Researcher: This site mixes greasy side chains with charged and polar groups, so a binder must cover the former without stranding the latter. The target is the sulfur relay protein DsrH from Rheinheimera.

Target sequence: MILYQCTGQSTAASPRLLSLITPHDALLFRQDGVYQLLTDQQWPTSKLFALQQDINDRQLPCPPKVQLLSDAEWVELCQKAQQVLLC

Starting minibinder: SLELSKKEEKEVEKESEELIKLLKEGVKKGLSNEEITKRIMKRLLGLPLSKEVLEAIGIKFLKKAVEILKKELGEEKAEKFRQIFTKVFMKVFN

Predicted starting complex, target first:
């Protein structure tokens, strides 16, 4: 499993590069990246995560179909991943 | 708005197959995933094509490569190659 971290309001990766993400990989939205979860964009995996702190800090609604993580759970997810890449 | 022309799609198919030949040669020679990836990237980045077309070639190559390696060497070895190639590919194109 590759964990892709997205920190900006849009992905740095081109739409074509997103097709490298398999259904077994995961997307984690941090910082301003959490704003991307408020769009109707379709993601190549259903394994979608966001940091609870980043959602709370921005006073955002709970995004549908996204698992909110504590900082400790975020560390555990990173340790589980075979690698962590930026997206 | 990243649709390629039909001519570009044919070129992507053709060049992705050339990269598959390099994969098969490297596997036959017992090269590491890192060395195979290096040879693939050297050929890919040497092509006189746009970044968008090069991205498409690399993506199509990887999807084909994973399927071939699953069938011939099993899922674990295919996943190891996917991990190494994706890391290098994303560093160059992302």
């Amino acid at each position: 499993m590759i964990l892709y971290q997205c920190t900006g309001q849009s992905t740095a990766a081109s739409p074509r590069l997103l097709s490298l993400i398999t259904p077994h990989d995961a997307l984690l939205f941090r910082q301003d990246g959490v704003y991307q979860l408020l769009t109707d964009q379709q993601w190549p995996t259903s394994k979608l995560f966001a940091l609870q702190q980043d959602i709370n800090d921005r006073q955002l609604p709970c995004p549908p179909k996204v698992q909110l993580l504590s900082d400790a759970e975020w560390v555990e997810l990173c340790q589980k991943a075979q690698q962590v890449l930026l997206c | 708005s990243l649709e390629l022309s039909k001519k570009e799609e044919k070129e992507v198919e053709k060049e992705s197959e050339e990269l598959i030949k390099l994969l098969k040669e490297g596997v036959k020679k017992g090269l590491s995933n890192e060395e195979i990836t290096k040879r693939i990237m050297k050929r890919l980045l040497g092509l006189p094509l746009s970044k968008e077309v090069l991205e498409a070639i690399g993506i199509k190559f990887l999807k084909k490569a994973v399927e071939i390696l699953k069938k011939e060497l099993g899922e674990e070895k295919a996943e190891k190659f996917r991990q190494i190639f994706t890391k290098v590919f994303m560093k160059v194109f992302n």

Modeller: Every structure and binding outcome here is computed, not measured. The binder's third and fourth helices face a target helix bearing R16, L17, S19 and L20, and strands bearing I2 and L85. From here, residues are the binder's unless I say target. Each step is compared with the incumbent, the best design so far.

Researcher: Does E52Y weaken or strengthen the association?

Modeller: It is predicted to weaken it. E52, on helix 3, only grazes target R16, while tyrosine leans on it and forms a hydrogen bond. E55 gains a salt bridge to that arginine, but L2 loses its backbone hydrogen bond there, so the rearrangement may be a poor trade.

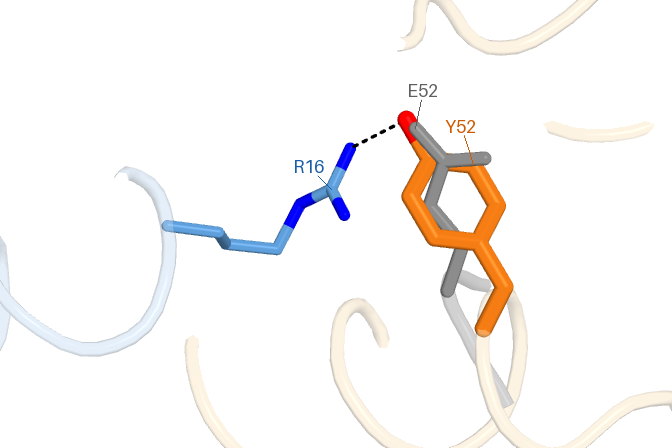
E52Y beside target R16, with the old side chain gray, the new one orange and target residues blue. Only one of the repeated predictions is pictured each time, with dashes for its possible hydrogen bonds; only those that persist from model to model count as bonds in the text.

Researcher: Is Q83V/V92T neutral for binding?

Modeller: No, it's predicted to be beneficial, and becomes the incumbent. On helix 4, valine keeps contact with target I2 and Q82 but gives up glutamine's hydrogen bonds. K87 now meets target Q83, and M90 reaches target L85. Position 92 has no lasting contact either way. Closer nonpolar packing may help, but neither replacement is isolated.

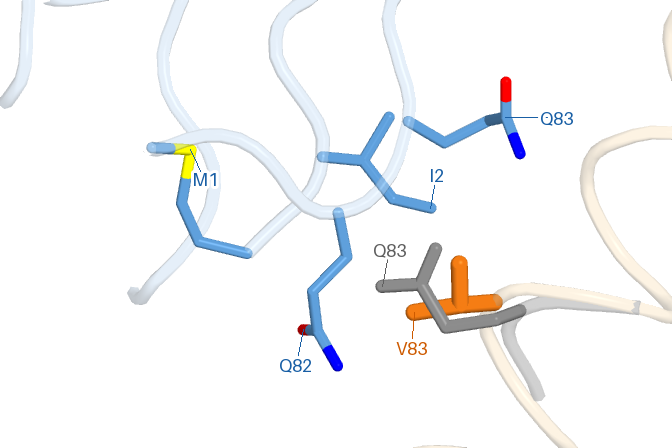
Q83V with target M1, I2, Q82 and Q83.

Researcher: Could F93L cost the binder some grip?

Modeller: Yes, the modelled grip loosens. Near the end of helix 4, F93 rests on target L17, which the shorter leucine apparently cannot reach. N94 also loses its hydrogen bond to the backbone of target L86.

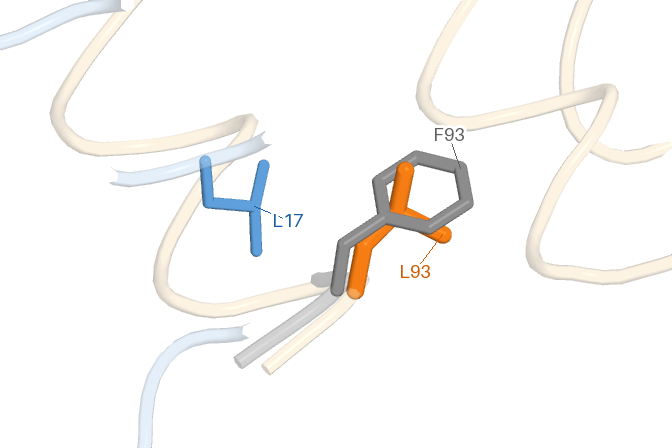
F93L with target L17.

Researcher: How does T86V affect recognition of the target?

Modeller: Predicted recognition is essentially the same, so T86 stays. Both residues sit against target I2 from helix 4, and R82 picks up contact there too. They have similar shapes, which suggests the threonine hydroxyl is dispensable.

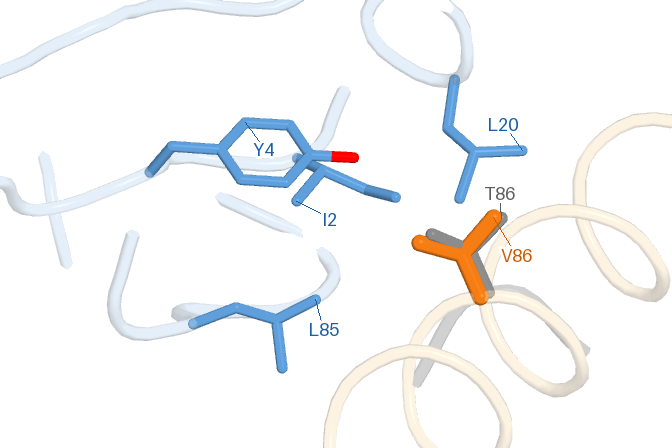
T86V among target I2, Y4, L20 and L85.

Researcher: Would I59F hurt the binder's grip?

Modeller: Yes, predicted binding falls sharply. I59, on helix 3, nestles among target R16, L17 and L20. The variant has no reliable bound arrangement to inspect, but the ring is plausibly too bulky.

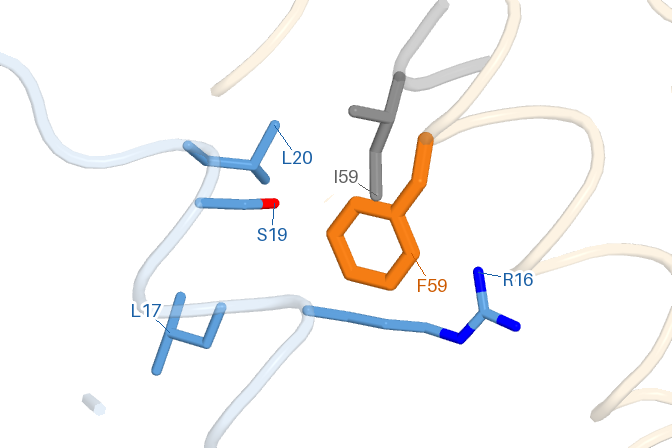
I59F with target R16, L17, S19 and L20.

Researcher: I'm tempted to drop F89L. Would that mean missing a better binder?

Modeller: Yes, keep it; it's predicted to bind better and is the new incumbent. F89, on helix 4, touches target L17 and L20, and leucine retains only L20. M90 leaves target L20, while K63 gains packing and a hydrogen bond at target S19. Less bulk may let helix 3 settle closer.

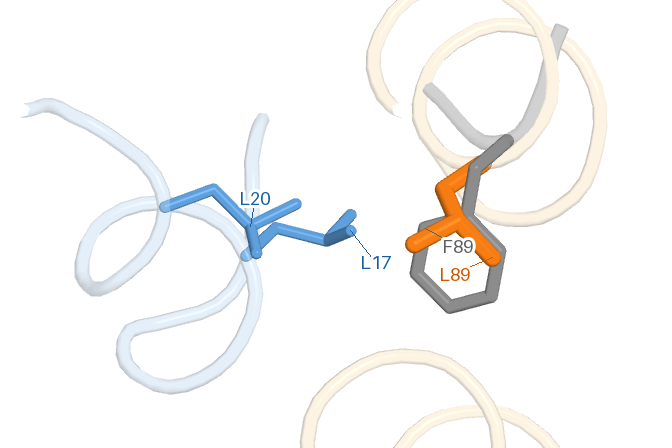
F89L with target L17 and L20.

Researcher: Does E55K weaken or strengthen the association?

Modeller: It weakens it greatly in the prediction. Lysine keeps this helix 3 position's hydrogen bond to target S14 but loses contact with target L17. K63 lets go of target S19, and N94 of target L86. Positive charge near target R16 is a likely cause.

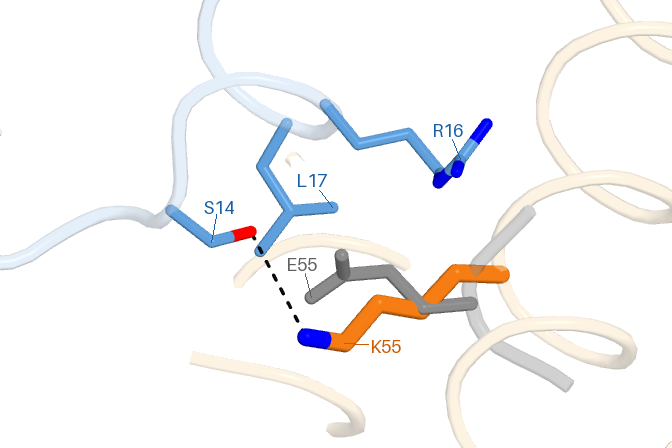
E55K with target S14, R16 and L17.

Researcher: Is R82E/N94Q a neutral change?

Modeller: No, it's predicted to be very detrimental. On helix 4, R82 forms a salt bridge with target D25 and lies against target T22; glutamate loses the bridge and only brushes T22. At the binder's tail, glutamine adds contact with target A12 and keeps the hydrogen bond to target L86, but loses the one to target A13. Charge reversal is suspect, though either replacement could contribute.

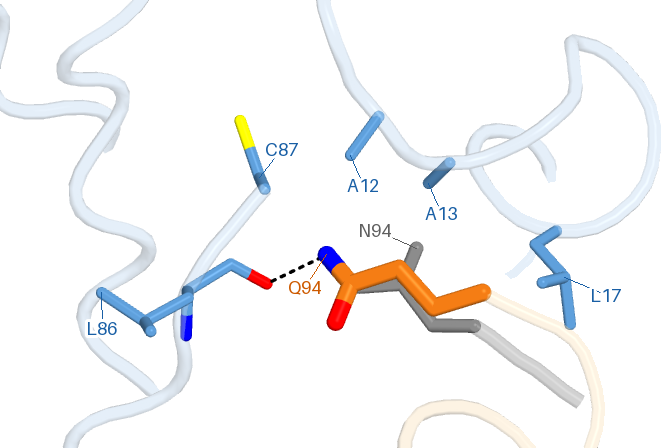
N94Q with target A12, A13, L17, L86 and C87.

Researcher: Could K63N cost some grip?

Modeller: Yes, the computed grip loosens. From helix 3, lysine lies along target S19 and hydrogen-bonds to it. Asparagine is polar too, but makes no lasting contact, probably because it is too short.

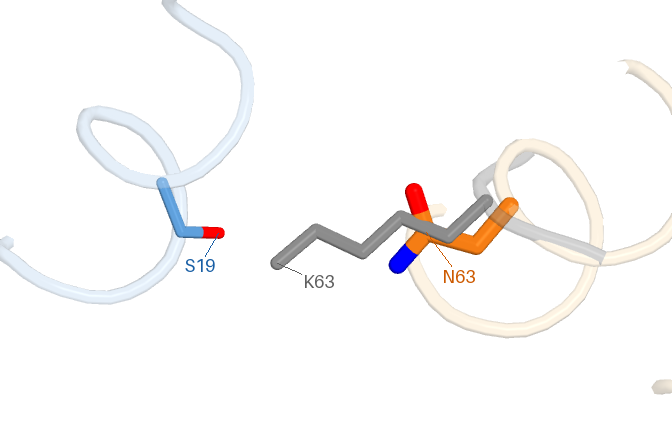
K63N with target S19.

Researcher: Help me understand the effect of E3R/E79I on recognition.

Modeller: Predicted recognition suffers badly. Position 3, in the opening loop, only skims target R16 before and after. On helix 4, isoleucine removes an acid near target D25 and scarcely meets target Q82. Despite some new contacts at target L20, L89 loses that residue, R82 loses target T22, and F93 loses target L17. The contacts don't show which replacement is responsible.

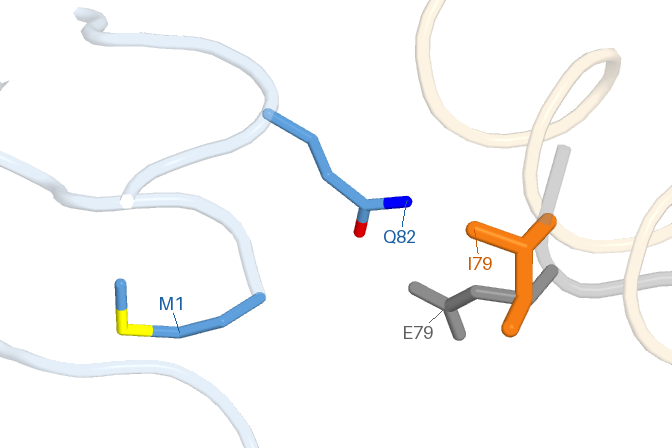
E79I with target M1 and Q82.

Researcher: Would E52W/M90L hurt the grip?

Modeller: Yes, binding is expected to weaken. In this incumbent, E52 forms a salt bridge with target R16, which tryptophan trades for packing. On helix 4, leucine keeps methionine's contacts with target L17 and L85, but F93 loses target L17 and N94 loses target L86. Losing the acid would fit E52Y too, though M90L may share the blame.

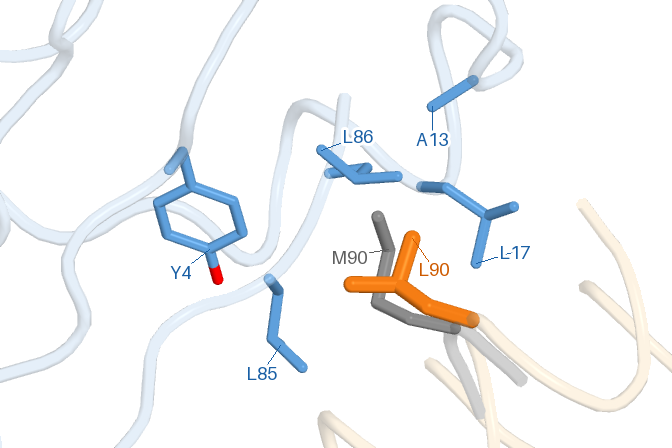
M90L with target Y4, A13, L17, L85 and L86.

Researcher: If I drop I59V, do I miss a better binder?

Modeller: Yes, it's predicted to bind better, so it becomes the incumbent. Valine holds target R16 and L20 while releasing target L17, and L62 takes over from L89 against target L20. Together with I59F, this suggests a tight space suited to a small hydrophobe.

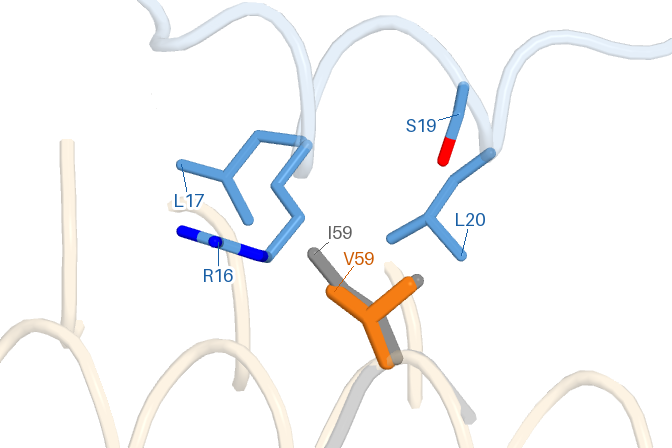
I59V with target R16, L17, S19 and L20.

Researcher: Does T86K weaken or strengthen the association?

Modeller: It severely weakens the predicted association. Threonine sits against target I2, whereas the lysine variant finds no convincing placement. Since valine is tolerated, lysine's length or charge probably conflicts with this largely nonpolar spot.

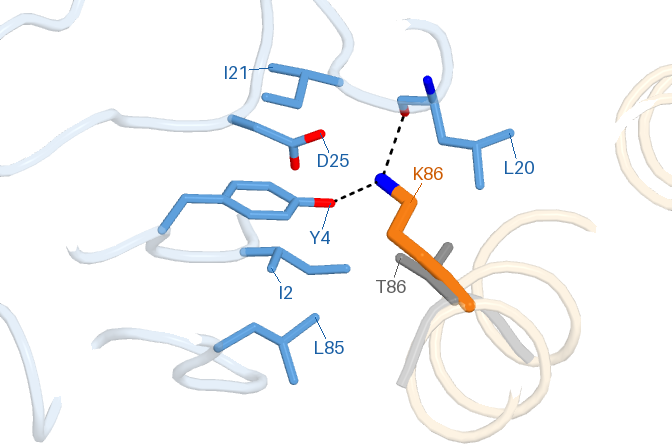
T86K among target I2, Y4, L20, I21, D25 and L85.

Researcher: Is V83Q/T92I neutral?

Modeller: No, it's detrimental in the model. Glutamine keeps valine's contacts and restores hydrogen bonds to target Q82 and Q83, but E79 loses its hydrogen bond to the backbone of target M1. Position 92 still stays clear of the target. This fits a preference for valine at 83, although again both positions change together.

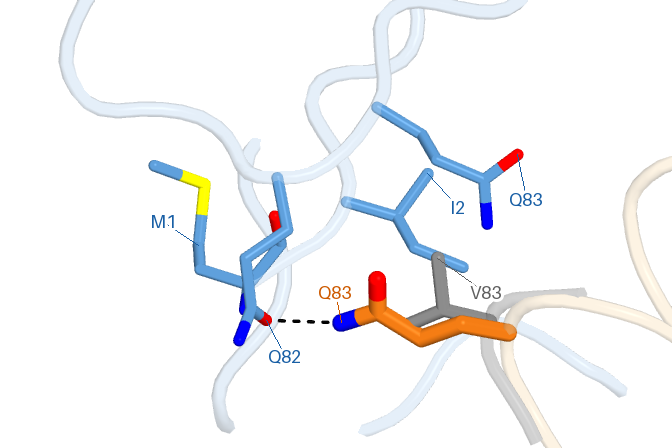
V83Q with target M1, I2, Q82 and Q83.

Researcher: Could E79M cost some grip?

Modeller: Yes, the predicted grip loosens. Methionine makes no sustained contact and forfeits the hydrogen bond to target M1. R82 gains a hydrogen bond to the backbone of target L20 but leaves target I2 and T22. Glutamate's polar contact apparently outweighs any repulsion from target D25.

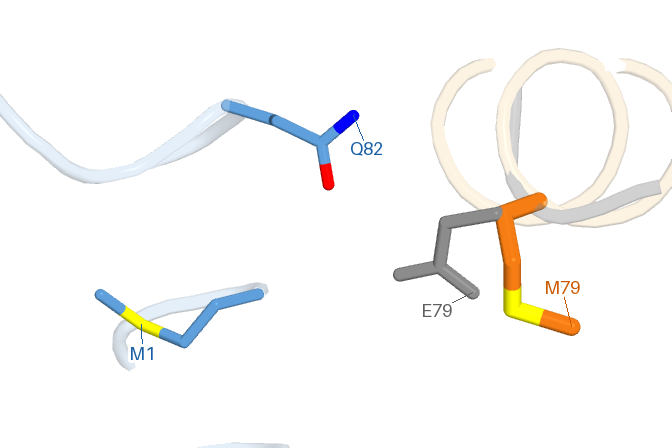
E79M with target M1 and Q82.

Researcher: What does L2R do to recognition?

Modeller: Modelled recognition looks about the same, so L2 stays. This loop position loses its backbone hydrogen bond to target R16 and merely grazes it, while M90 gains contact with target C87. That bond seems expendable, so its loss alone is unlikely to explain E52Y.

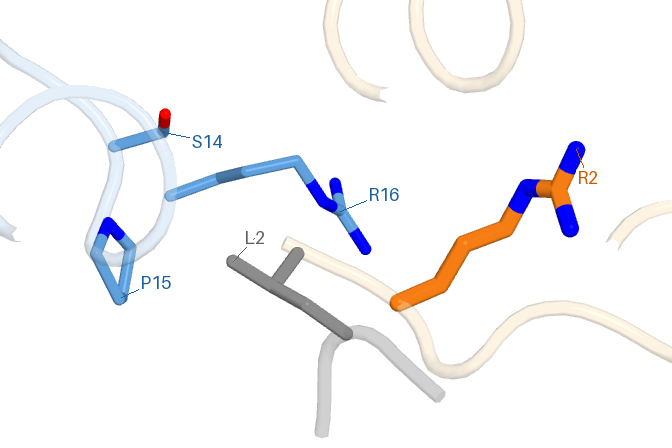
L2R with target S14, P15 and R16.

Researcher: Which design comes out best?

Modeller: The one carrying I59V/Q83V/F89L/V92T, with a confidently modelled interface and far better predicted binding than the start.

Final sequence: SLELSKKEEKEVEKESEELIKLLKEGVKKGLSNEEITKRIMKRLLGLPLSKEVLEAIGVKFLKKAVEILKKELGEEKAEKFRVIFTKVLMKTFN

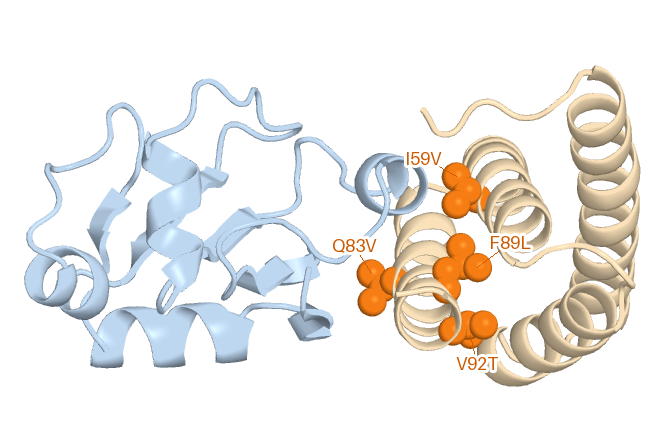
The final complex, with the target pale blue, the binder pale orange and side chains that differ from the start as orange spheres.

Researcher: What does this target want from a binder?

Modeller: The predictions favor a closely fitted nonpolar core: small V59 against target R16 and L20, leucine over phenylalanine at 89, threonine or valine at 86 against target I2, and aromatic F93 reaching target L17. M90 spans target L17 and L85, and V83 meets target I2, though neither is tested alone.

Around that core, they favor acidic E55 by target S14 and R16, long K63 reaching target S19, and E79 bonding to target M1. Evidence for keeping R82 opposite target D25, and N94 against the target backbone, comes from a paired change. The predictions argue against aromatics at 52 or 59, lysine at 55 or 86, shorter side chains at 63 or 93, and hydrophobes at 79.